# Mutations in an antibody Fv modelled against the flavoprotein NrdI

The site on NrdI, the class Ib ribonucleoside-diphosphate reductase assembly flavoprotein, posed a mixed chemical problem. Acidic and basic loop residues lay beside exposed leucines, so a binder had to satisfy charges while covering nonpolar surface. No experiment stands behind the structures or outcomes described here; all were computed.

Target sequence: MLIVYASRTGNVGLFARRLPYPTLKLTTELRVDEPYILVTYTDKIGEVPAKTRAFLTHNNEYLRGVAASGNRNFGPAYALAADQISNQYGVPIVCKFELAGTPTDIQKFTEGVSALVTNV

Starting Fv: VH: EVQLVESGGGLVKPGGSLRLSCAASGFSVSSSNMHWVRQAPGKGLEWVSSIGRISGSTYYADSVKGRFTISRDNSGNSLFLQMNSLRVEDTAVYYCARKYRPPLYTGFWISLANWGQGTLVTVSS VL: QSVLTQTPSASGTPGQRVTISCSGSRSNIGNGNVYWFQQFPGAAPQLLIYRNDNRPSGVPARFSGSKSDTSASLAISGLRSEDEAHYYCAAQDNFSVNAVFGGGTKVTVL

Binder residues are marked HC (heavy chain) or LC (light chain), and unmarked residues belong to the target. Numbering is sequential along each chain.

In the starting model, HC CDR-H2 lay against Leu2, Leu24 and Glu34. HC Arg53 formed a salt bridge with Asp33, and LC Arg51 with Glu61. Each trial was built on, and compared with, the best design so far.

## Trial 1: LC N94R

LC N94R moved predicted affinity up and was carried forward. In CDR-L3, LC Asn94 had hydrogen-bonded to the backbone of Tyr89 and Gly90. The arginine kept the Tyr89 bond, reached Asn60 and packed against Tyr89 and Val91. Its longer reach apparently outweighed the nearby like charge of Arg64.

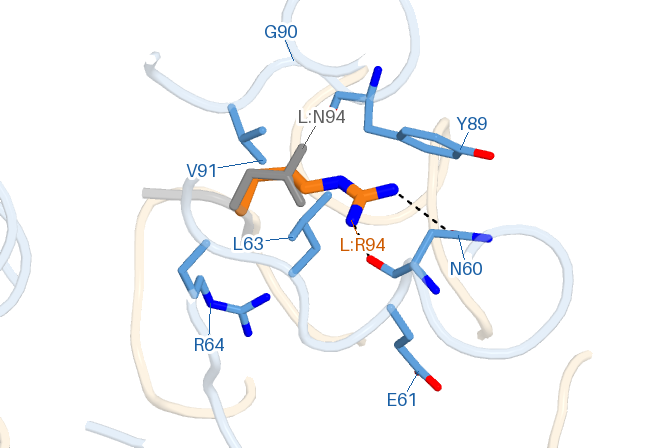
LC N94R near Asn60, Arg64, Tyr89 and Val91, with the old side chain gray, the new one orange and target residues blue. The close-ups each come from a single predicted structure, whose polar contacts are dashed; the text goes by what most predictions agree on, which may be fewer bonds.

## Trial 2: HC R53T, LC Y35W

As far as binding the target went, HC R53T with LC Y35W was predicted to be severely detrimental, and no reliable complex emerged. Threonine could not reproduce the salt bridge from HC Arg53 to Asp33, a plausible cause. LC Tyr35 had only grazed Glu61, although a bulkier tryptophan may also have interfered.

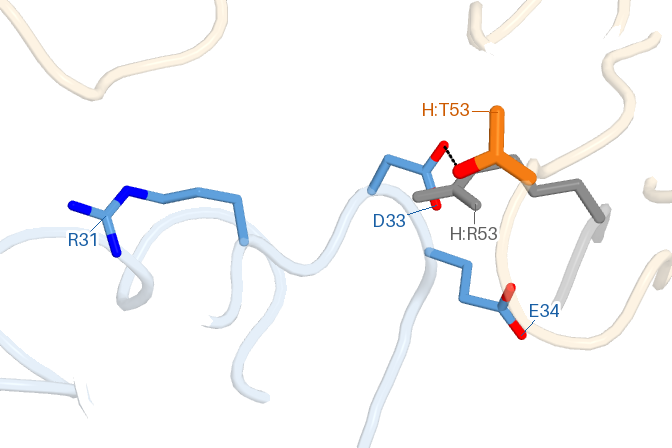
HC R53T beside Arg31, Asp33 and Glu34.

## Trial 3: HC S55D, HC F108L, LC N31D

What HC S55D, HC F108L and LC N31D produced was far weaker predicted binding, without a trustworthy pose. HC Ser55 had hydrogen-bonded to Glu34 and packed against Leu2 and Pro22, so aspartate there probably set acid against acid. The other replaced residues had made only marginal contact, but their effects were not separated.

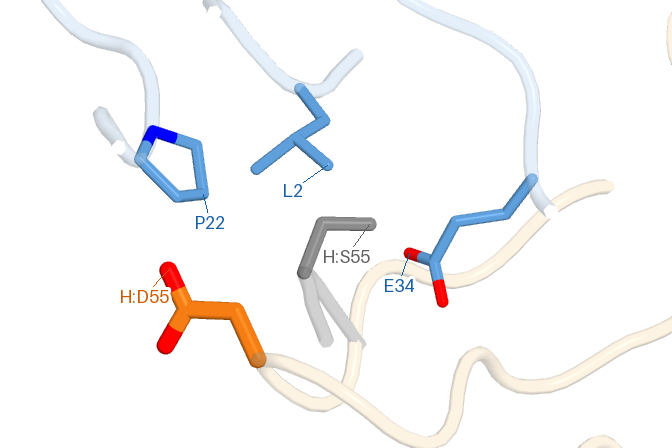
HC S55D with Leu2, Pro22 and Glu34.

## Trial 4: HC G52M, HC L104G

For HC G52M with HC L104G, the computed call was better, and both were retained. HC Gly52 in CDR-H2 had scarcely reached Glu34, whereas methionine packed against Glu34 and Pro35, perhaps filling a gap. HC Arg53 lost its backbone bond to Glu34. HC position 104 made no steady contact before or after, though glycine could have helped through loop flexibility.

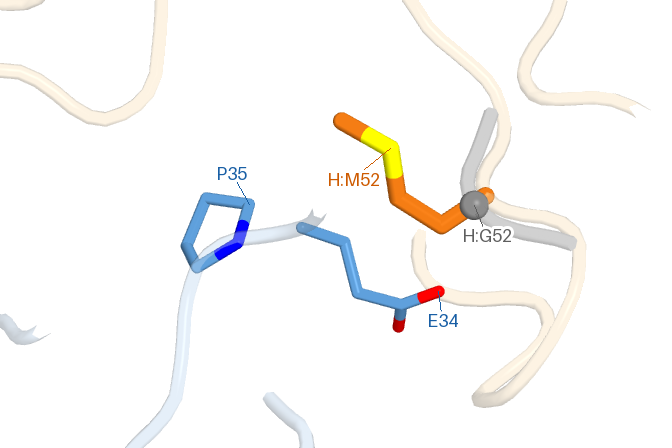
HC G52M next to Glu34 and Pro35.

## Trial 5: HC I54L, LC G32N, LC F95I

Introducing HC I54L, LC G32N and LC F95I left predicted affinity about the same. HC Leu54 kept the isoleucine's contacts with Leu2, Leu24 and Glu34 and added Val32. Both new LC side chains merely brushed the target, and LC Ser96 lost its backbone bond to Arg64. The set was not kept.

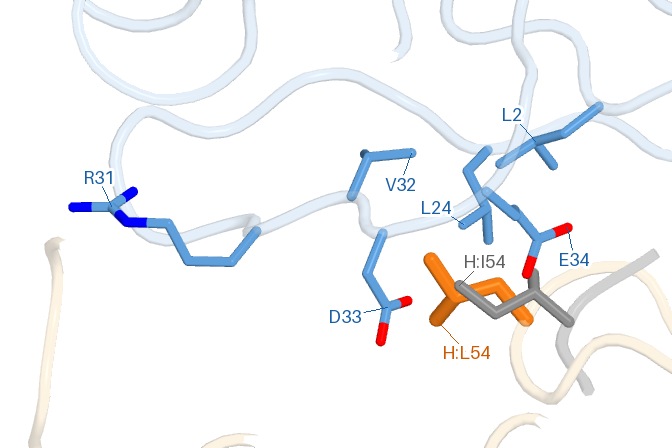
HC I54L among Leu2, Leu24, Val32 and Glu34.

## Trial 6: HC I54V, LC N33I, LC R94Y

HC I54V, LC N33I and LC R94Y were flagged for a large predicted loss of affinity. HC Val54 preserved the isoleucine's contacts. LC Ile33 still packed against Glu61 but lost the asparagine's hydrogen bond to it. LC Tyr94 gave up the arginine's bonds to the backbone of Asn60, Leu63 and Tyr89, making only a main-chain bond to Arg64. These polar losses were the likelier cause.

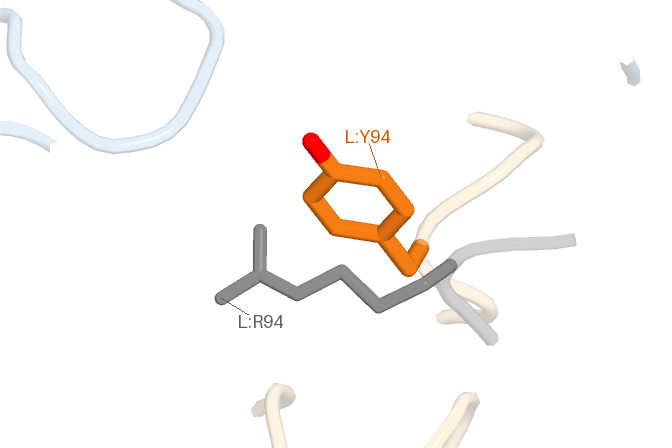
LC R94Y, with the old binder laid onto the new pose and no target residue close enough to draw.

## Trial 7: HC I54L

With HC I54L alone, predicted affinity stayed flat, and the mutation was not adopted here. Leucine again added Val32, while HC Met52 and HC Tyr59 lost their packing on Pro35. The nonpolar patch seemed to accept either isomer.

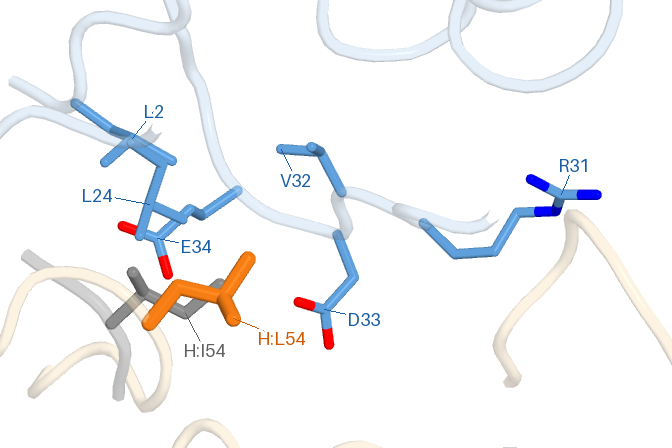
HC I54L with Leu2, Leu24, Val32 and Glu34.

## Trial 8: HC S55I, LC S96T

For target binding, HC S55I with LC S96T was modelled as strongly detrimental. HC Ile55 still packed against Leu2 and Pro22 but lost the serine's side-chain and backbone bonds to Glu34. LC Thr96 lost the backbone bond to Arg64. Together with trial 3, this suggested that HC position 55 needed a small hydrogen-bond donor, although neither trial isolated it.

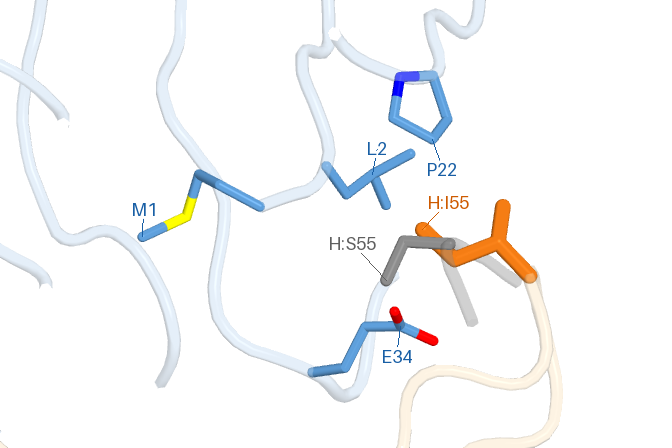
HC S55I near Met1, Leu2, Pro22 and Glu34.

## Trial 9: HC N33R, LC D93N, LC V97D

HC N33R, LC D93N and LC V97D produced weaker predicted binding. HC Arg33 in CDR-H1 kept the asparagine's bond to the Asp33 backbone but gained no salt bridge. LC Asn93 lost the aspartate's backbone bond to Arg64, and LC Asp97 packed against Pro35, which valine had only skimmed. The pose shifted, obscuring which mutation was responsible.

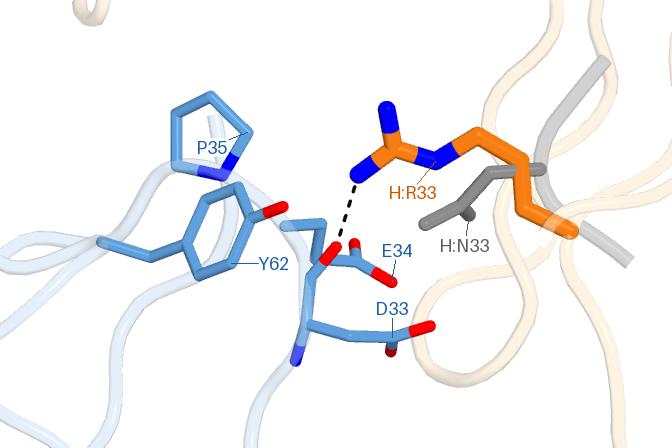
HC N33R beside Asp33, Glu34, Pro35 and Tyr62.

## Trial 10: HC Y59I

On HC Y59I, the computed call was worse. The tyrosine, in CDR-H2, had packed against Pro35 and Val117, whereas isoleucine held no steady contact. The pose moved, and HC Met52 also left Pro35. The ring's reach and broad face probably helped to seat this pose.

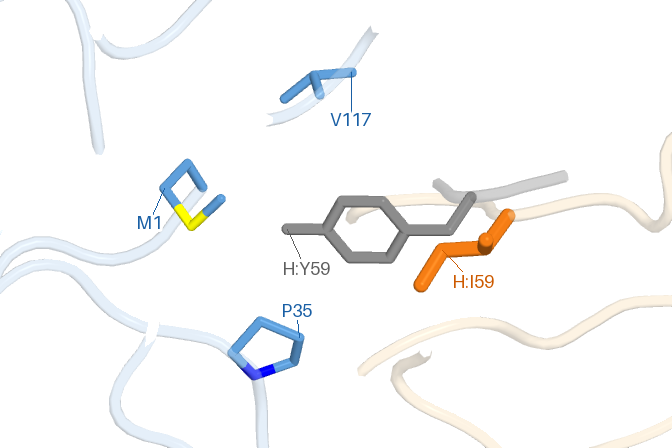
HC Y59I with Met1, Pro35 and Val117.

## Trial 11: LC N33S

Introducing LC N33S kept predicted affinity roughly level, and it was set aside. The CDR-L1 asparagine had hydrogen-bonded to and packed against Glu61, while serine bonded to it through its backbone. A smaller polar residue therefore appeared sufficient.

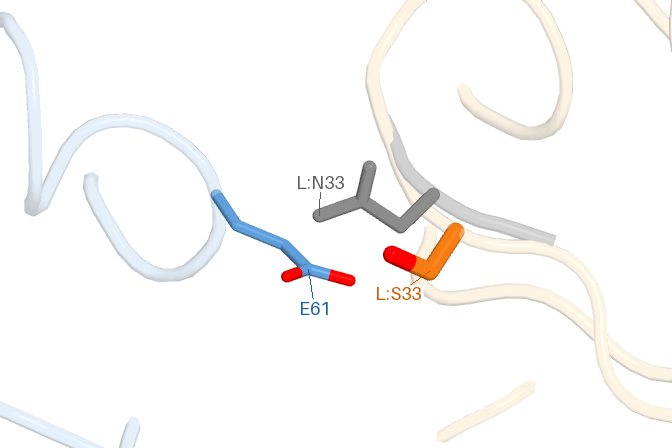
LC N33S next to Glu61.

## Trial 12: HC Y105E, LC F95I

HC Y105E with LC F95I was flagged as making little predicted difference, and neither was kept. HC position 105 in CDR-H3 had no stable contact with either side chain. LC position 95 traded a glancing contact with Gly90 for equally faint ones with Leu116, Asn119 and Val120.

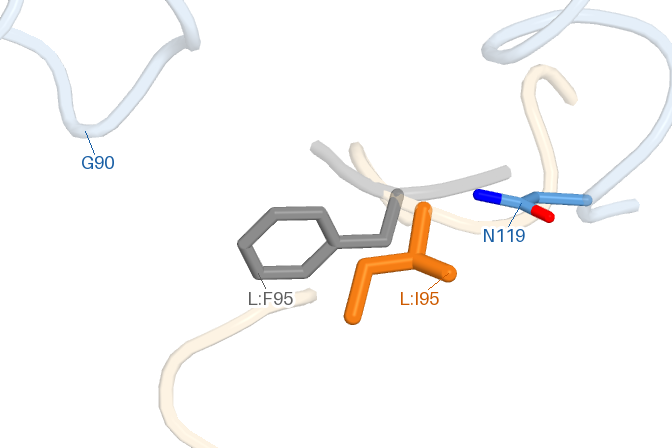
LC F95I near Gly90 and Asn119.

## Trial 13: HC T106N

HC T106N left predicted affinity flat and was dropped. Neither threonine nor asparagine engaged the target steadily from this CDR-H3 position, consistent with a tolerant site.

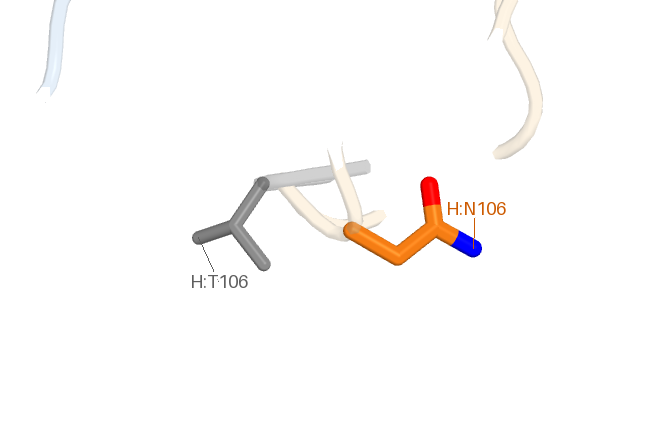
HC T106N, with no target residue near enough to draw.

## Trial 14: HC I54L, HC T106S, LC V97D

As far as binding went, HC I54L, HC T106S and LC V97D were together predicted to be beneficial, and all were carried forward. The pose shifted. HC Leu54 packed against Leu2, Leu24 and Val32 but gave up Glu34, and HC Ser106 remained out of contact. LC Asp97 replaced valine's faint contacts with a hydrogen bond to Tyr62. HC Arg53 gained a bond to the Arg31 backbone, while HC Met52 and HC Tyr59 left Pro35.

HC I54L had been neutral alone, and LC V97D had belonged to a poorer variant in trial 9, so the gain may have depended on the combination.

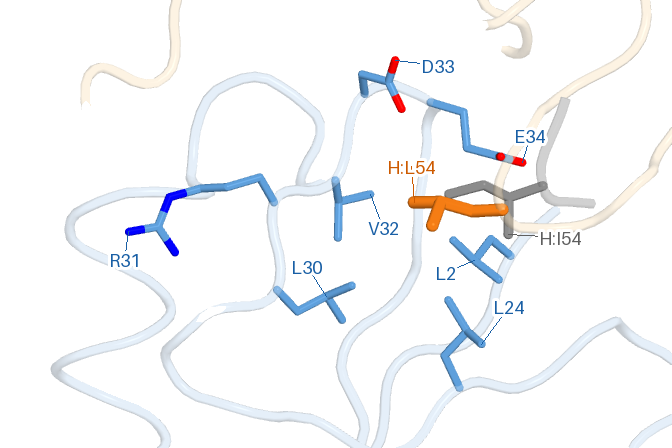
HC I54L among Leu2, Leu24, Leu30, Val32 and Glu34.

## Trial 15: HC M52H, HC W109V, LC D97M

What HC M52H, HC W109V and LC D97M produced was much weaker predicted binding, with no dependable pose. HC Met52 had packed against Glu34, HC Trp109 had covered Arg31 and Asp33, and LC Asp97 had bonded to Tyr62. Histidine is less pliable than methionine, valine is far smaller than tryptophan, and methionine is a poor hydrogen-bond acceptor. Any of these could have contributed.

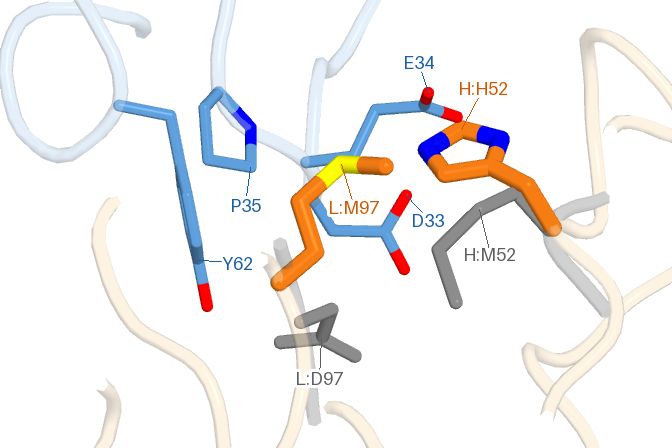
LC D97M and HC M52H near Asp33, Glu34, Pro35 and Tyr62, with the variant laid onto the earlier design's pose.

## Trial 16: LC G32N

For LC G32N, the computed call was no appreciable difference, and glycine was retained. Neither residue made lasting contact from this CDR-L1 position, so the added amide apparently found no partner.

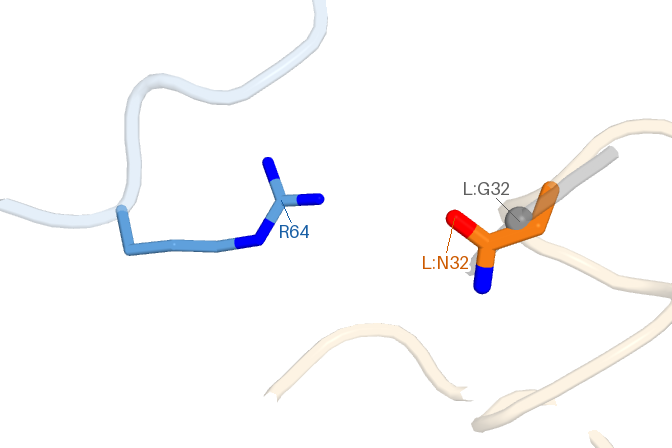
LC G32N with Arg64.

## Trial 17: HC Y105E, HC F108S, LC N33S

Introducing HC Y105E, HC F108S and LC N33S left predicted affinity about unchanged, and none was adopted. HC Tyr105 had only grazed Arg31, and HC position 108 stayed clear of the target. LC Ser33 lost the asparagine's hydrogen bond to Glu61, which seemed dispensable in this pose.

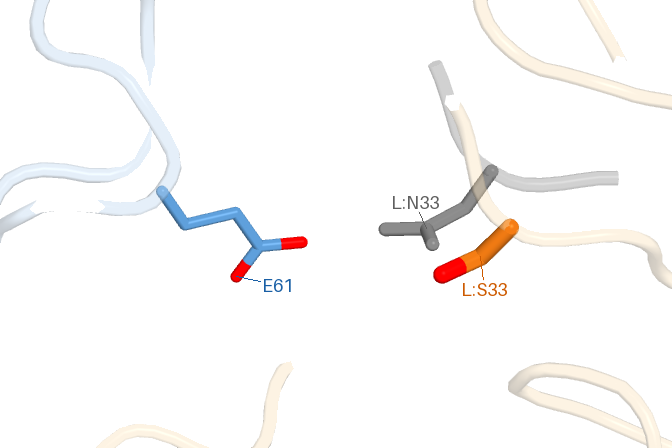
LC N33S beside Glu61.

## The resulting design

The best design overall came from trial 14 and carried HC G52M, HC I54L, HC L104G, HC T106S, LC N94R and LC V97D. It was predicted to bind far better than the start, with moderate confidence in the modelled interface.

Final Fv: VH: EVQLVESGGGLVKPGGSLRLSCAASGFSVSSSNMHWVRQAPGKGLEWVSSIMRLSGSTYYADSVKGRFTISRDNSGNSLFLQMNSLRVEDTAVYYCARKYRPPGYSGFWISLANWGQGTLVTVSS VL: QSVLTQTPSASGTPGQRVTISCSGSRSNIGNGNVYWFQQFPGAAPQLLIYRNDNRPSGVPARFSGSKSDTSASLAISGLRSEDEAHYYCAAQDRFSDNAVFGGGTKVTVL

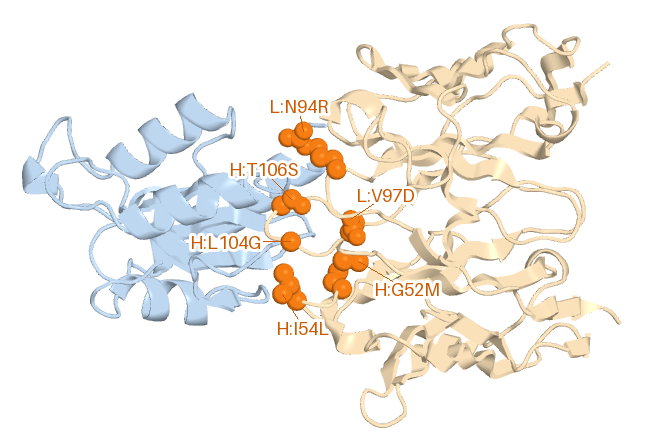
The final complex, with the target pale blue, the binder pale orange and side chains that differ from the start as orange spheres.

## What the predictions favored at this site

The predictions favored positive charge against the acidic loops: HC Arg53 and HC Lys99 at Asp33, and LC Arg51 at Glu61. Glu34 suited a small donor, HC Ser55, with flexible HC Met52 packed alongside. Leu2 and Leu24 accepted leucine or isoleucine at HC position 54, while the broad ring of HC Trp109 covered Arg31 and Asp33. Tyr62 took an acceptor, LC Asp97. Arginine was preferred to asparagine at LC position 94, although only a backbone bond to Arg64 remained there in the final pose.

The predictions argued against acidic or bulky nonpolar residues at HC position 55, removing the charge at HC position 53, and shrinking HC Trp109, though all of these came from grouped mutations. Replacing HC Tyr59 with isoleucine was unfavorable on its own in the earlier pose. Peripheral substitutions, such as LC G32N and HC T106N, offered little.